User: A tryptophan lies near a pair of histidines in this site on competence protein J (ComJ) from Paenibacillus. What suits a nanobody binding there?

Target: MQHTKMTQEVDLTISHHQIQVRSRDFDEDLCQWGETNIKQGVVIHPGYLTFDPIPDDAFGAWVKLALKEAFIEDPNAQRRMVVPFDVLDPGKLELLSVMSHAAIELPLQAGRYALYFEICEDEEVYYRLTFVHEGERVLARYLMDDEWGGQAGEALTLGYC

Starting nanobody: QVQLQESGGGLVQAGGSLRLSCAASGRIDNNYVLGWYRQAPGKERELVATIWGNIRTNYADSVRGRFTIARDNAKNTVYLQMNSLNPEDTAVYYCNAIDLTFEYPADGQYWGQGTQVTVSS

In silico complex, binder last:
């Protein structure tokens, strides 16, 4: 008998520079990439986030989702960022790539979250998405230096850019 | 609808160079990942190089350092400069464009018809 789970693992087929997290329907205007978005590796809109997973080819990878009271870093992370995420419609929560999708089954309520995105590698690449309920909107930023231009503490630009 | 037309293939001696061109119909913006793939007889199509915007390039390990992908936005064209060619580079080379704004991937991927590159020893 299954109860509400605070973690979820999805074997997602990653492709086309996109891992999306959204709490609303598809909107072409919200998945556009400008030059700054490409440099920073993320497009940030209310309830509609698109992360660059970095590798260019299509491949299967585990995406590990969690709802936590506090964020716990993965020591294997090669990129780490935090962004604001609004759950606009809990019934529309989805994790997507261009080639596949899964419903987000965490018990997220309508409201504001900090979403921590990590690109990790042990023997293979995997991703972590950690939701932390936040009363105030977090500053979107990198949380570590990385080889793709991220610098810890540097702000990420919201919206199309 | 994007249409892609490759040119520049041909026969070349080992150690030589070729430049492939891919002209696109319609405007290609930053929401497109452009690339070159190749397929040798009896093998699966494999990635050679991609370019996203003017700032993000990637290369297969087998061509890194020898091939360079570039785009000319004014001519709506992507190029593959192939240097130090060897017989293992012999293949049909395909231009590819992927529109990142699609909800469904099959609706946003476009292929050229291919151009043959043959490298003689």
């Amino acid at each position: 008998m299954q109860h509400t789970k605070m973690t979820q693992e999805v074997d997602l087929t990653i492709s086309h520079h996109q891992i999306q997290v959204r709490s609303r329907d598809f909107d072409e205007d919200l998945c556009q990439w400008g030059e700054t978005n490409i440099k920073q590796g993320v497009v940030i809109h209310p309830g509609y986030l698109t992360f660059d997973p970095i590798p260019d080819d299509a491949f299967g990878a585990w995406v590990k989702l969690a709802l936590k009271e506090a964020f716990i870093e993965d020591p294997n992370a090669q990129r780490r960022m935090v962004v604001p995420f609004d759950v606009l419609d809990p019934g529309k929560l989805e994790l997507l790539s261009v080639m596949s999708h899964a419903a987000i089954e965490l018990p997220l309520q309508a409201g504001r979250y900090a979403l921590y995105f990590e690109i990790c590698e042990d023997e293979e690449v995997y991703y972590r998405l950690t939701f932390v309920h936040e009363g105030e909107r977090v500053l979107a930023r990198y949380l570590m230096d990385d080889e793709w231009g991220g610098q810890a503490g540097e702000a990420l630009t919201l919206g199309y850019c | 609808q994007v249409q892609l037309q490759e040119s520049g293939g041909g026969l070349v001696q080992a150690g030589g160079s070729l430049r492939l061109s891919c002209a696109a119909s319609g405007r290609i913006d930053n929401n497109y990942v452009l690339g070159w793939y190749r397929q040798a007889p009896g093998k699966e199509r494999e990635l050679v190089a991609t370019i996203w915007g003017n700032i993000r390039t990637n290369y297969a390990d087998s061509v890194r350092g020898r091939f360079t992908i570039a785009r000319d936005n004014a001519k709506n064209t992507v190029y593959l400069q192939m240097n130090s060619l060897n017989p293992e580079d012999t293949a049909v080379y395909y231009c590819n464009a992927i529109d990142l704004t699609f909800e469904y991937p099959a609706d946003g991927q476009y292929w050229g018809q291919g151009t043959q590159v043959t490298v003689s020893s």

Model: The structures and binding effects here are all computed predictions, not measurements. Numbering runs sequentially along each chain, without an antibody scheme.

User: What does W52L + F102Y do to the binder?

Model: It is predicted to improve binding greatly, and both changes carry forward. In CDR2, Leu52 keeps tryptophan's packing on target His17, Trp33 and Ile38 but leaves Asp52. The pose shifts, bringing binder Val33, Tyr37 and Leu47 against target His16. CDR3 position 102 still only grazes target Phe26. The smaller leucine may allow closer seating, though neither change is isolated.

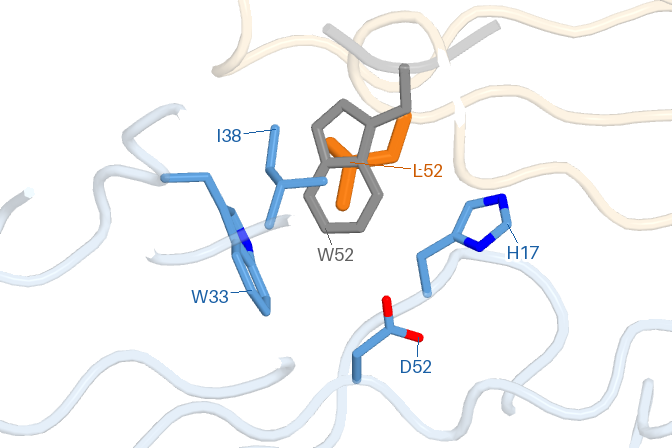
W52L beside target His17, Trp33, Ile38 and Asp52, with the old side chain gray, the new orange and the target blue. Here and below, any dashes link polar atoms that lie close in one sampled model; the text counts only contacts that most of the models share.

User: And T57S + Y59F + I98V?

Model: This is predicted to impair binding. CDR2 position 59 loses its backbone hydrogen bond with target Asp56, while the shorter CDR3 valine keeps target His16 but no longer reaches target Val98.

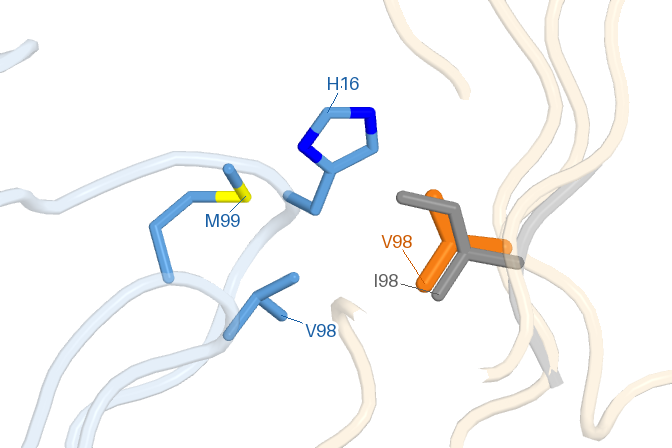
I98V near target His16, Val98 and Met99.

User: What about T57L + L100F + A106P?

Model: Predicted binding is severely impaired. Binder Leu100 and Ala106 normally rest on target Gln18 and Met99, respectively, but this design cannot be placed reliably, leaving the cause unclear.

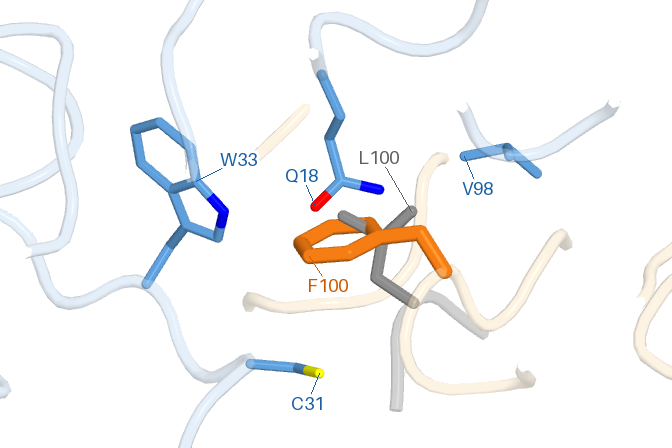
L100F near target Gln18, Cys31 and Trp33.

User: How does N31S + T57P + N58K fare?

Model: It is predicted to improve binding and becomes the best design so far. In CDR2, Lys58 trades asparagine's hydrogen bond to the target's Ser15 backbone for one to Pro55's, and lies along Ser15, His17 and Asp56. Its reach may help. Binder Pro57 remains peripheral, and Ser31 in CDR1 gives up target Gln32.

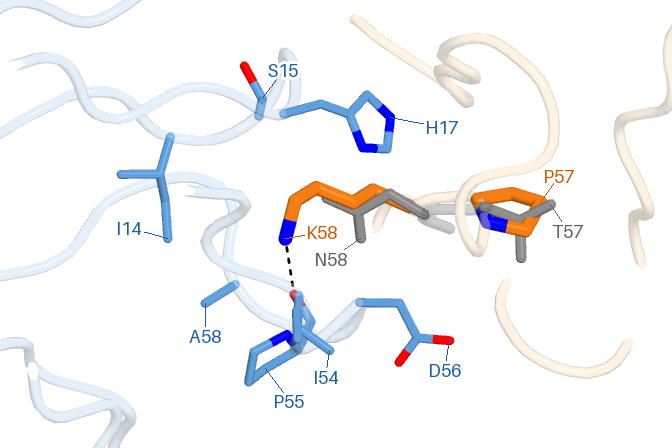
N58K + T57P near target Ser15, His17, Pro55 and Asp56.

User: What follows from V33L + L52R?

Model: The pair is predicted to impair binding sharply, and no dependable pose emerges. The original side chains touch target His16, His17 and Trp33. A charged arginine may suit that aromatic patch poorly.

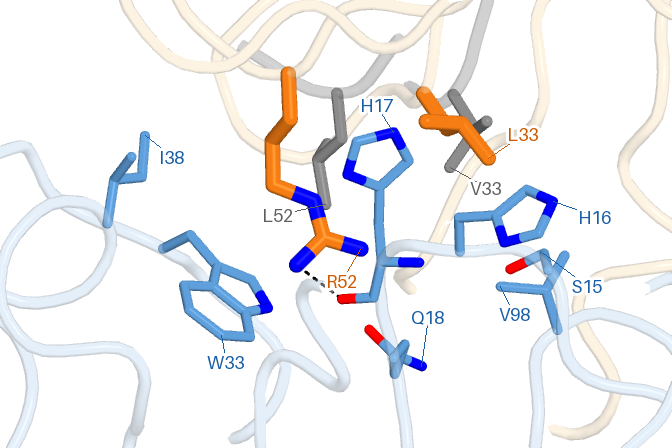
L52R + V33L near target His16, His17 and Trp33.

User: And R56I + P57N?

Model: These CDR2 changes are predicted to impair binding greatly. Both original residues only brush target His17 and Asp56, and the new placement is uncertain, so contacts offer no explanation.

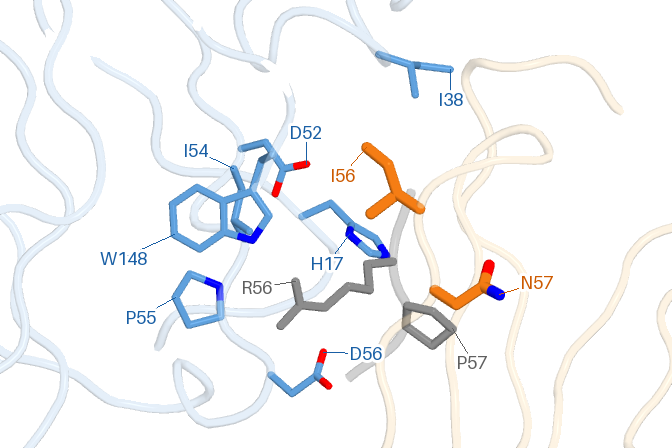
R56I + P57N near target His17, Ile54 and Asp56.

User: What about V33I + Y59H?

Model: Binding is predicted to improve, making this the best design so far. In CDR1, the larger Ile33 extends packing from target His16 to His17. Binder His59 adds packing and a side-chain hydrogen bond to target Asp56, a natural partner for a donor. Binder Arg56 also regains a salt bridge with target Asp52. Either change could be responsible.

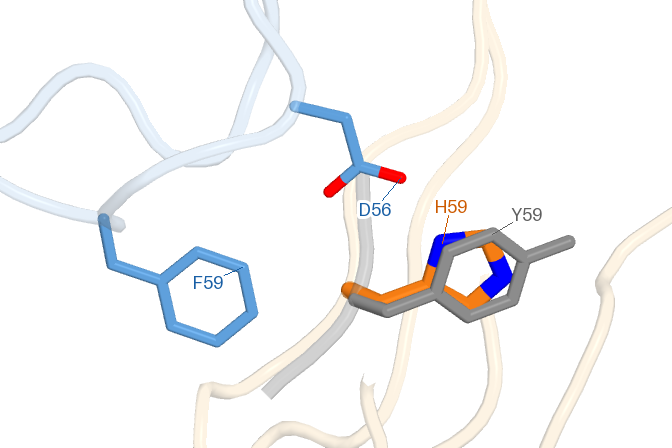
Y59H near target Asp56 and Phe59.

User: How does L100I + E103A compare?

Model: It is predicted to impair binding substantially. These CDR3 positions still meet target Gln18 and Phe26, but binder Lys58 leaves target Ile14, and binder His59 loses its backbone bond to target Asp56. The cost may be indirect.

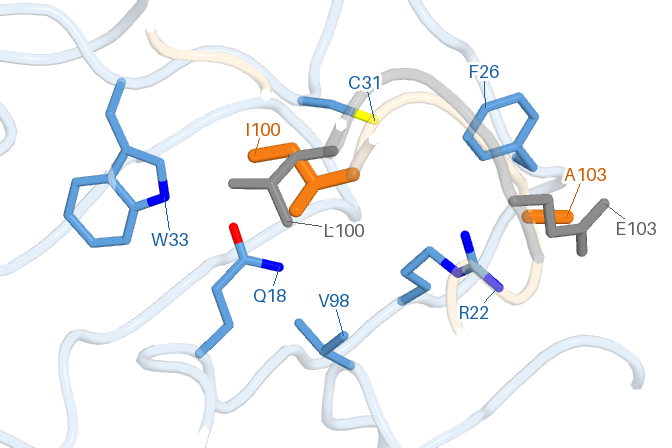
L100I + E103A near target Gln18, Arg22 and Phe26.

User: And L52F + E103A + P105T?

Model: Predicted binding is heavily impaired, with no trustworthy pose to inspect. The changes replace residues resting on target His17, Trp33, Phe26, Val98 and Met99, so several patches may suffer together.

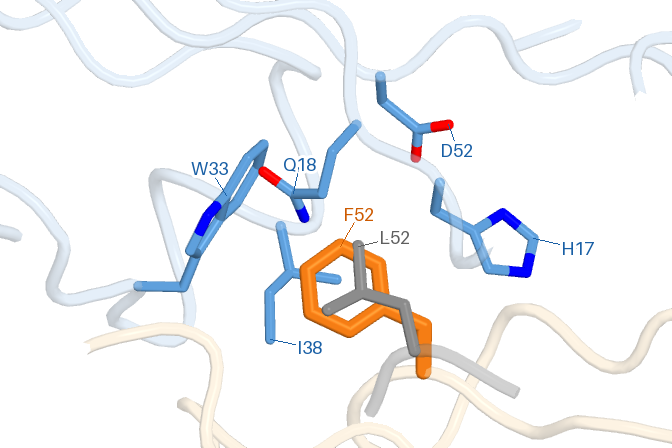
L52F near target His17, Trp33 and Ile38.

User: What does I98Y + Y102L do?

Model: It is predicted to impair binding. Binder Tyr98 presses against target His16, Val98 and Met99, which isoleucine only skims, while position 102 stays marginal. The added packing leaves the decline unexplained.

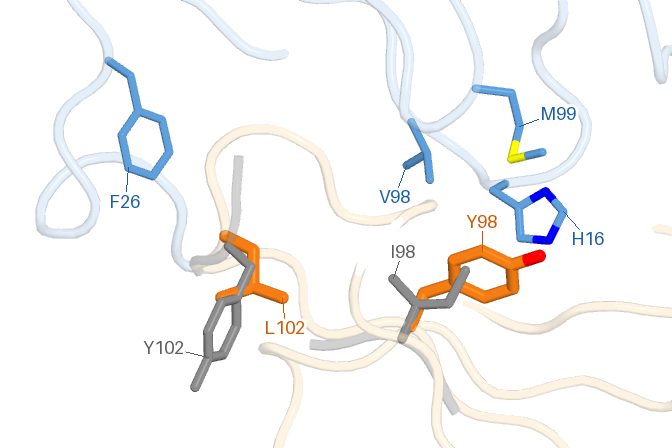
I98Y + Y102L near target His16, Phe26, Val98 and Met99.

User: How about I51L + L52Y + E103K?

Model: Together they are predicted to impair binding greatly. Each position keeps its partners, but binder Asn30 loses target Trp33 and Ile38, and binder Ile33 loses target His17. The bulkier tyrosine may displace CDR1.

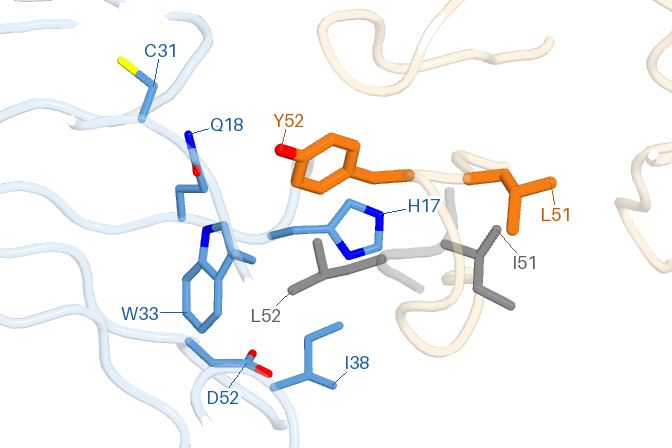
L52Y + I51L near target His17, Trp33 and Ile38.

User: And N30V + K58P + L100I?

Model: This design is predicted to impair binding severely, and its pose is unresolved. Proline cannot donate lysine's hydrogen bond to the target's Pro55 backbone, one possible cause among several.

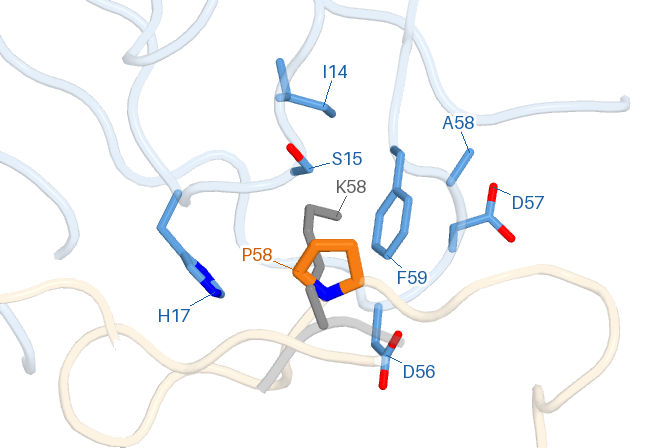
K58P laid onto the earlier design's pose, near target Ile14, Ser15 and His17.

User: What happens with N30Q + R56Y?

Model: Predicted binding is essentially unchanged, so neither is kept. Binder Gln30 holds target Ile38 but loses Trp33. Binder Tyr56 exchanges the salt bridge to target Asp52 for packing on target Trp148 and a hydrogen bond to its backbone, which may compensate.

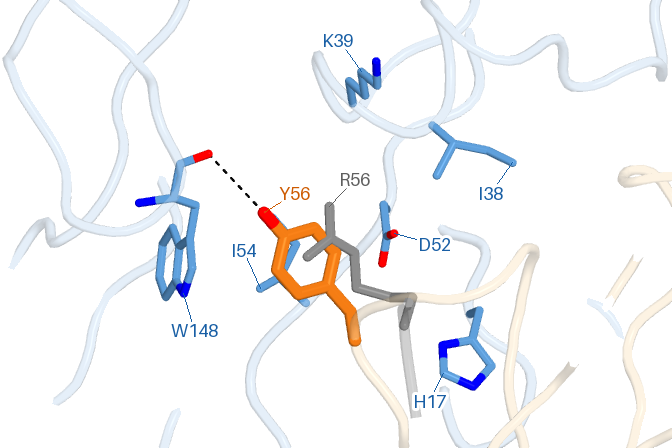
R56Y near target Asp52, Ile54 and Trp148.

User: And with I51V + R56S?

Model: They are predicted to impair binding strongly. Binder position 51 hardly meets the target either way, whereas Ser56 loses arginine's contacts with target Ile38, Asp52 and Ile54. Serine seems too short to offer substitutes as tyrosine does.

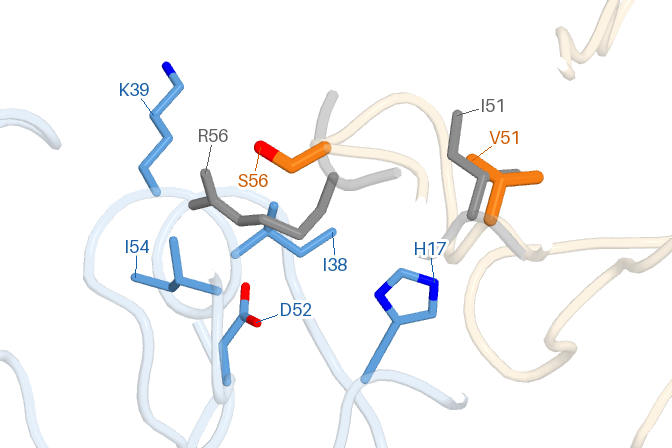
R56S + I51V near target His17, Asp52 and Ile54.

User: How does N30F + K58N fare?

Model: Predicted binding is greatly impaired. Binder Phe30 keeps target Trp33 but swaps Ile38 for Gly34 and Glu35. Binder Asn58 bonds to the target's Ser15 backbone again, giving up Ile14, His17 and Pro55. Either rearrangement could matter.

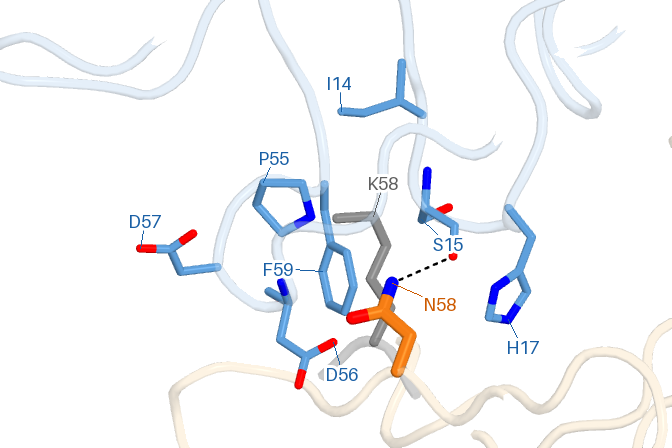
K58N near target Ile14, Ser15, His17 and Pro55.

User: What about I33V + P105R?

Model: The pair is predicted to impair binding sharply. Binder Val33 retains target His16 and His17, but Arg105 in CDR3 loses proline's snug fit against target Val98 and Met99. That nonpolar patch probably accommodates a charge poorly.

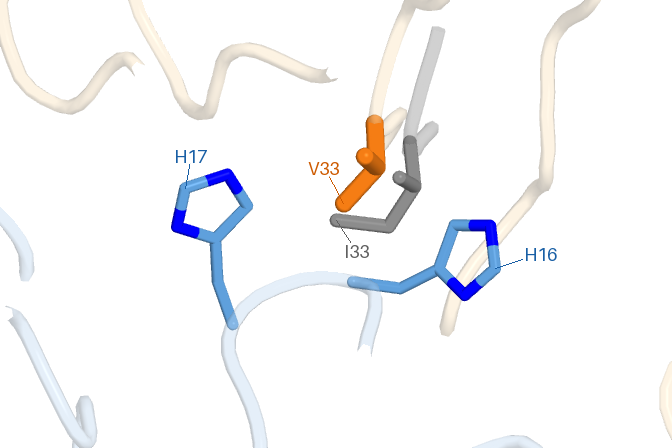
I33V near target His16 and His17.

User: And I33V + H59Y + I98V?

Model: These are predicted to impair binding greatly. Both new valines touch target His16, but binder Tyr59 loses histidine's hydrogen bonds to target Asp56. That loss plausibly contributes, though it is not isolated.

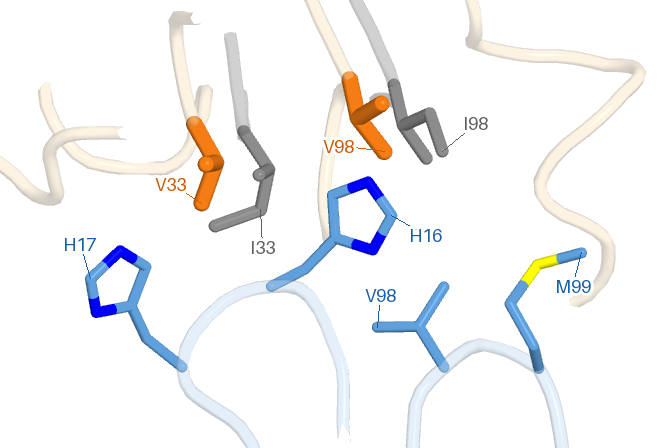
I33V + I98V near target His16, His17, Val98 and Met99.

User: Which design is best overall?

Model: The one carrying N31S + V33I + W52L + T57P + N58K + Y59H + F102Y. It is predicted to bind far better than the start, with a confidently modelled interface.

Final nanobody: QVQLQESGGGLVQAGGSLRLSCAASGRIDNSYILGWYRQAPGKERELVATILGNIRPKHADSVRGRFTIARDNAKNTVYLQMNSLNPEDTAVYYCNAIDLTYEYPADGQYWGQGTQVTVSS

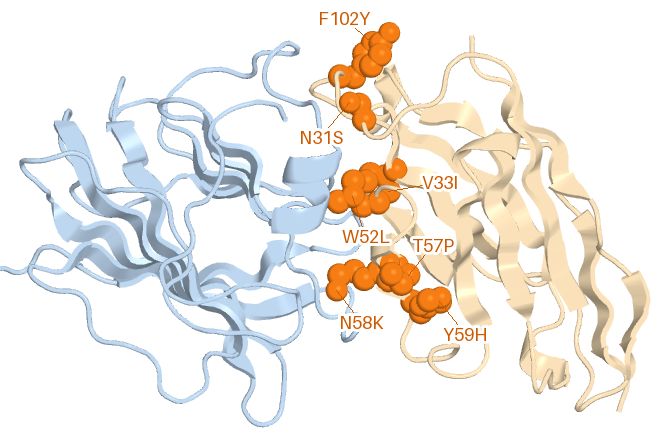
The final complex, with the target pale blue, the binder pale orange and side chains differing from the start as orange spheres.

User: What does this target want from a binder?

Model: The predictions favor surrounding target His16 and His17 with medium-sized aliphatic side chains, binder Ile33, Leu47 and Leu52, supported by hydrogen bonds from binder Tyr37 and Thr50. Toward the target's acidic stretch from Asp52 to Asp57, they favor hydrogen-bond donors with reach: binder Arg56, Lys58, His59 and Arg64, with tyrosine apparently tolerated at 56. At the edges, binder Asn30 covers target Trp33 and Ile38, while binder Leu100, Glu103 and Pro105 meet target Gln18, Phe26 and the Val98–Met99 patch, respectively.

Because the changes come in groups, the cautions are tentative. The predictions disfavor binders with aromatic or charged residues at 52, serine or isoleucine at 56, shorter residues at 58, or replacements for Ile98, Leu100, Glu103 and Pro105.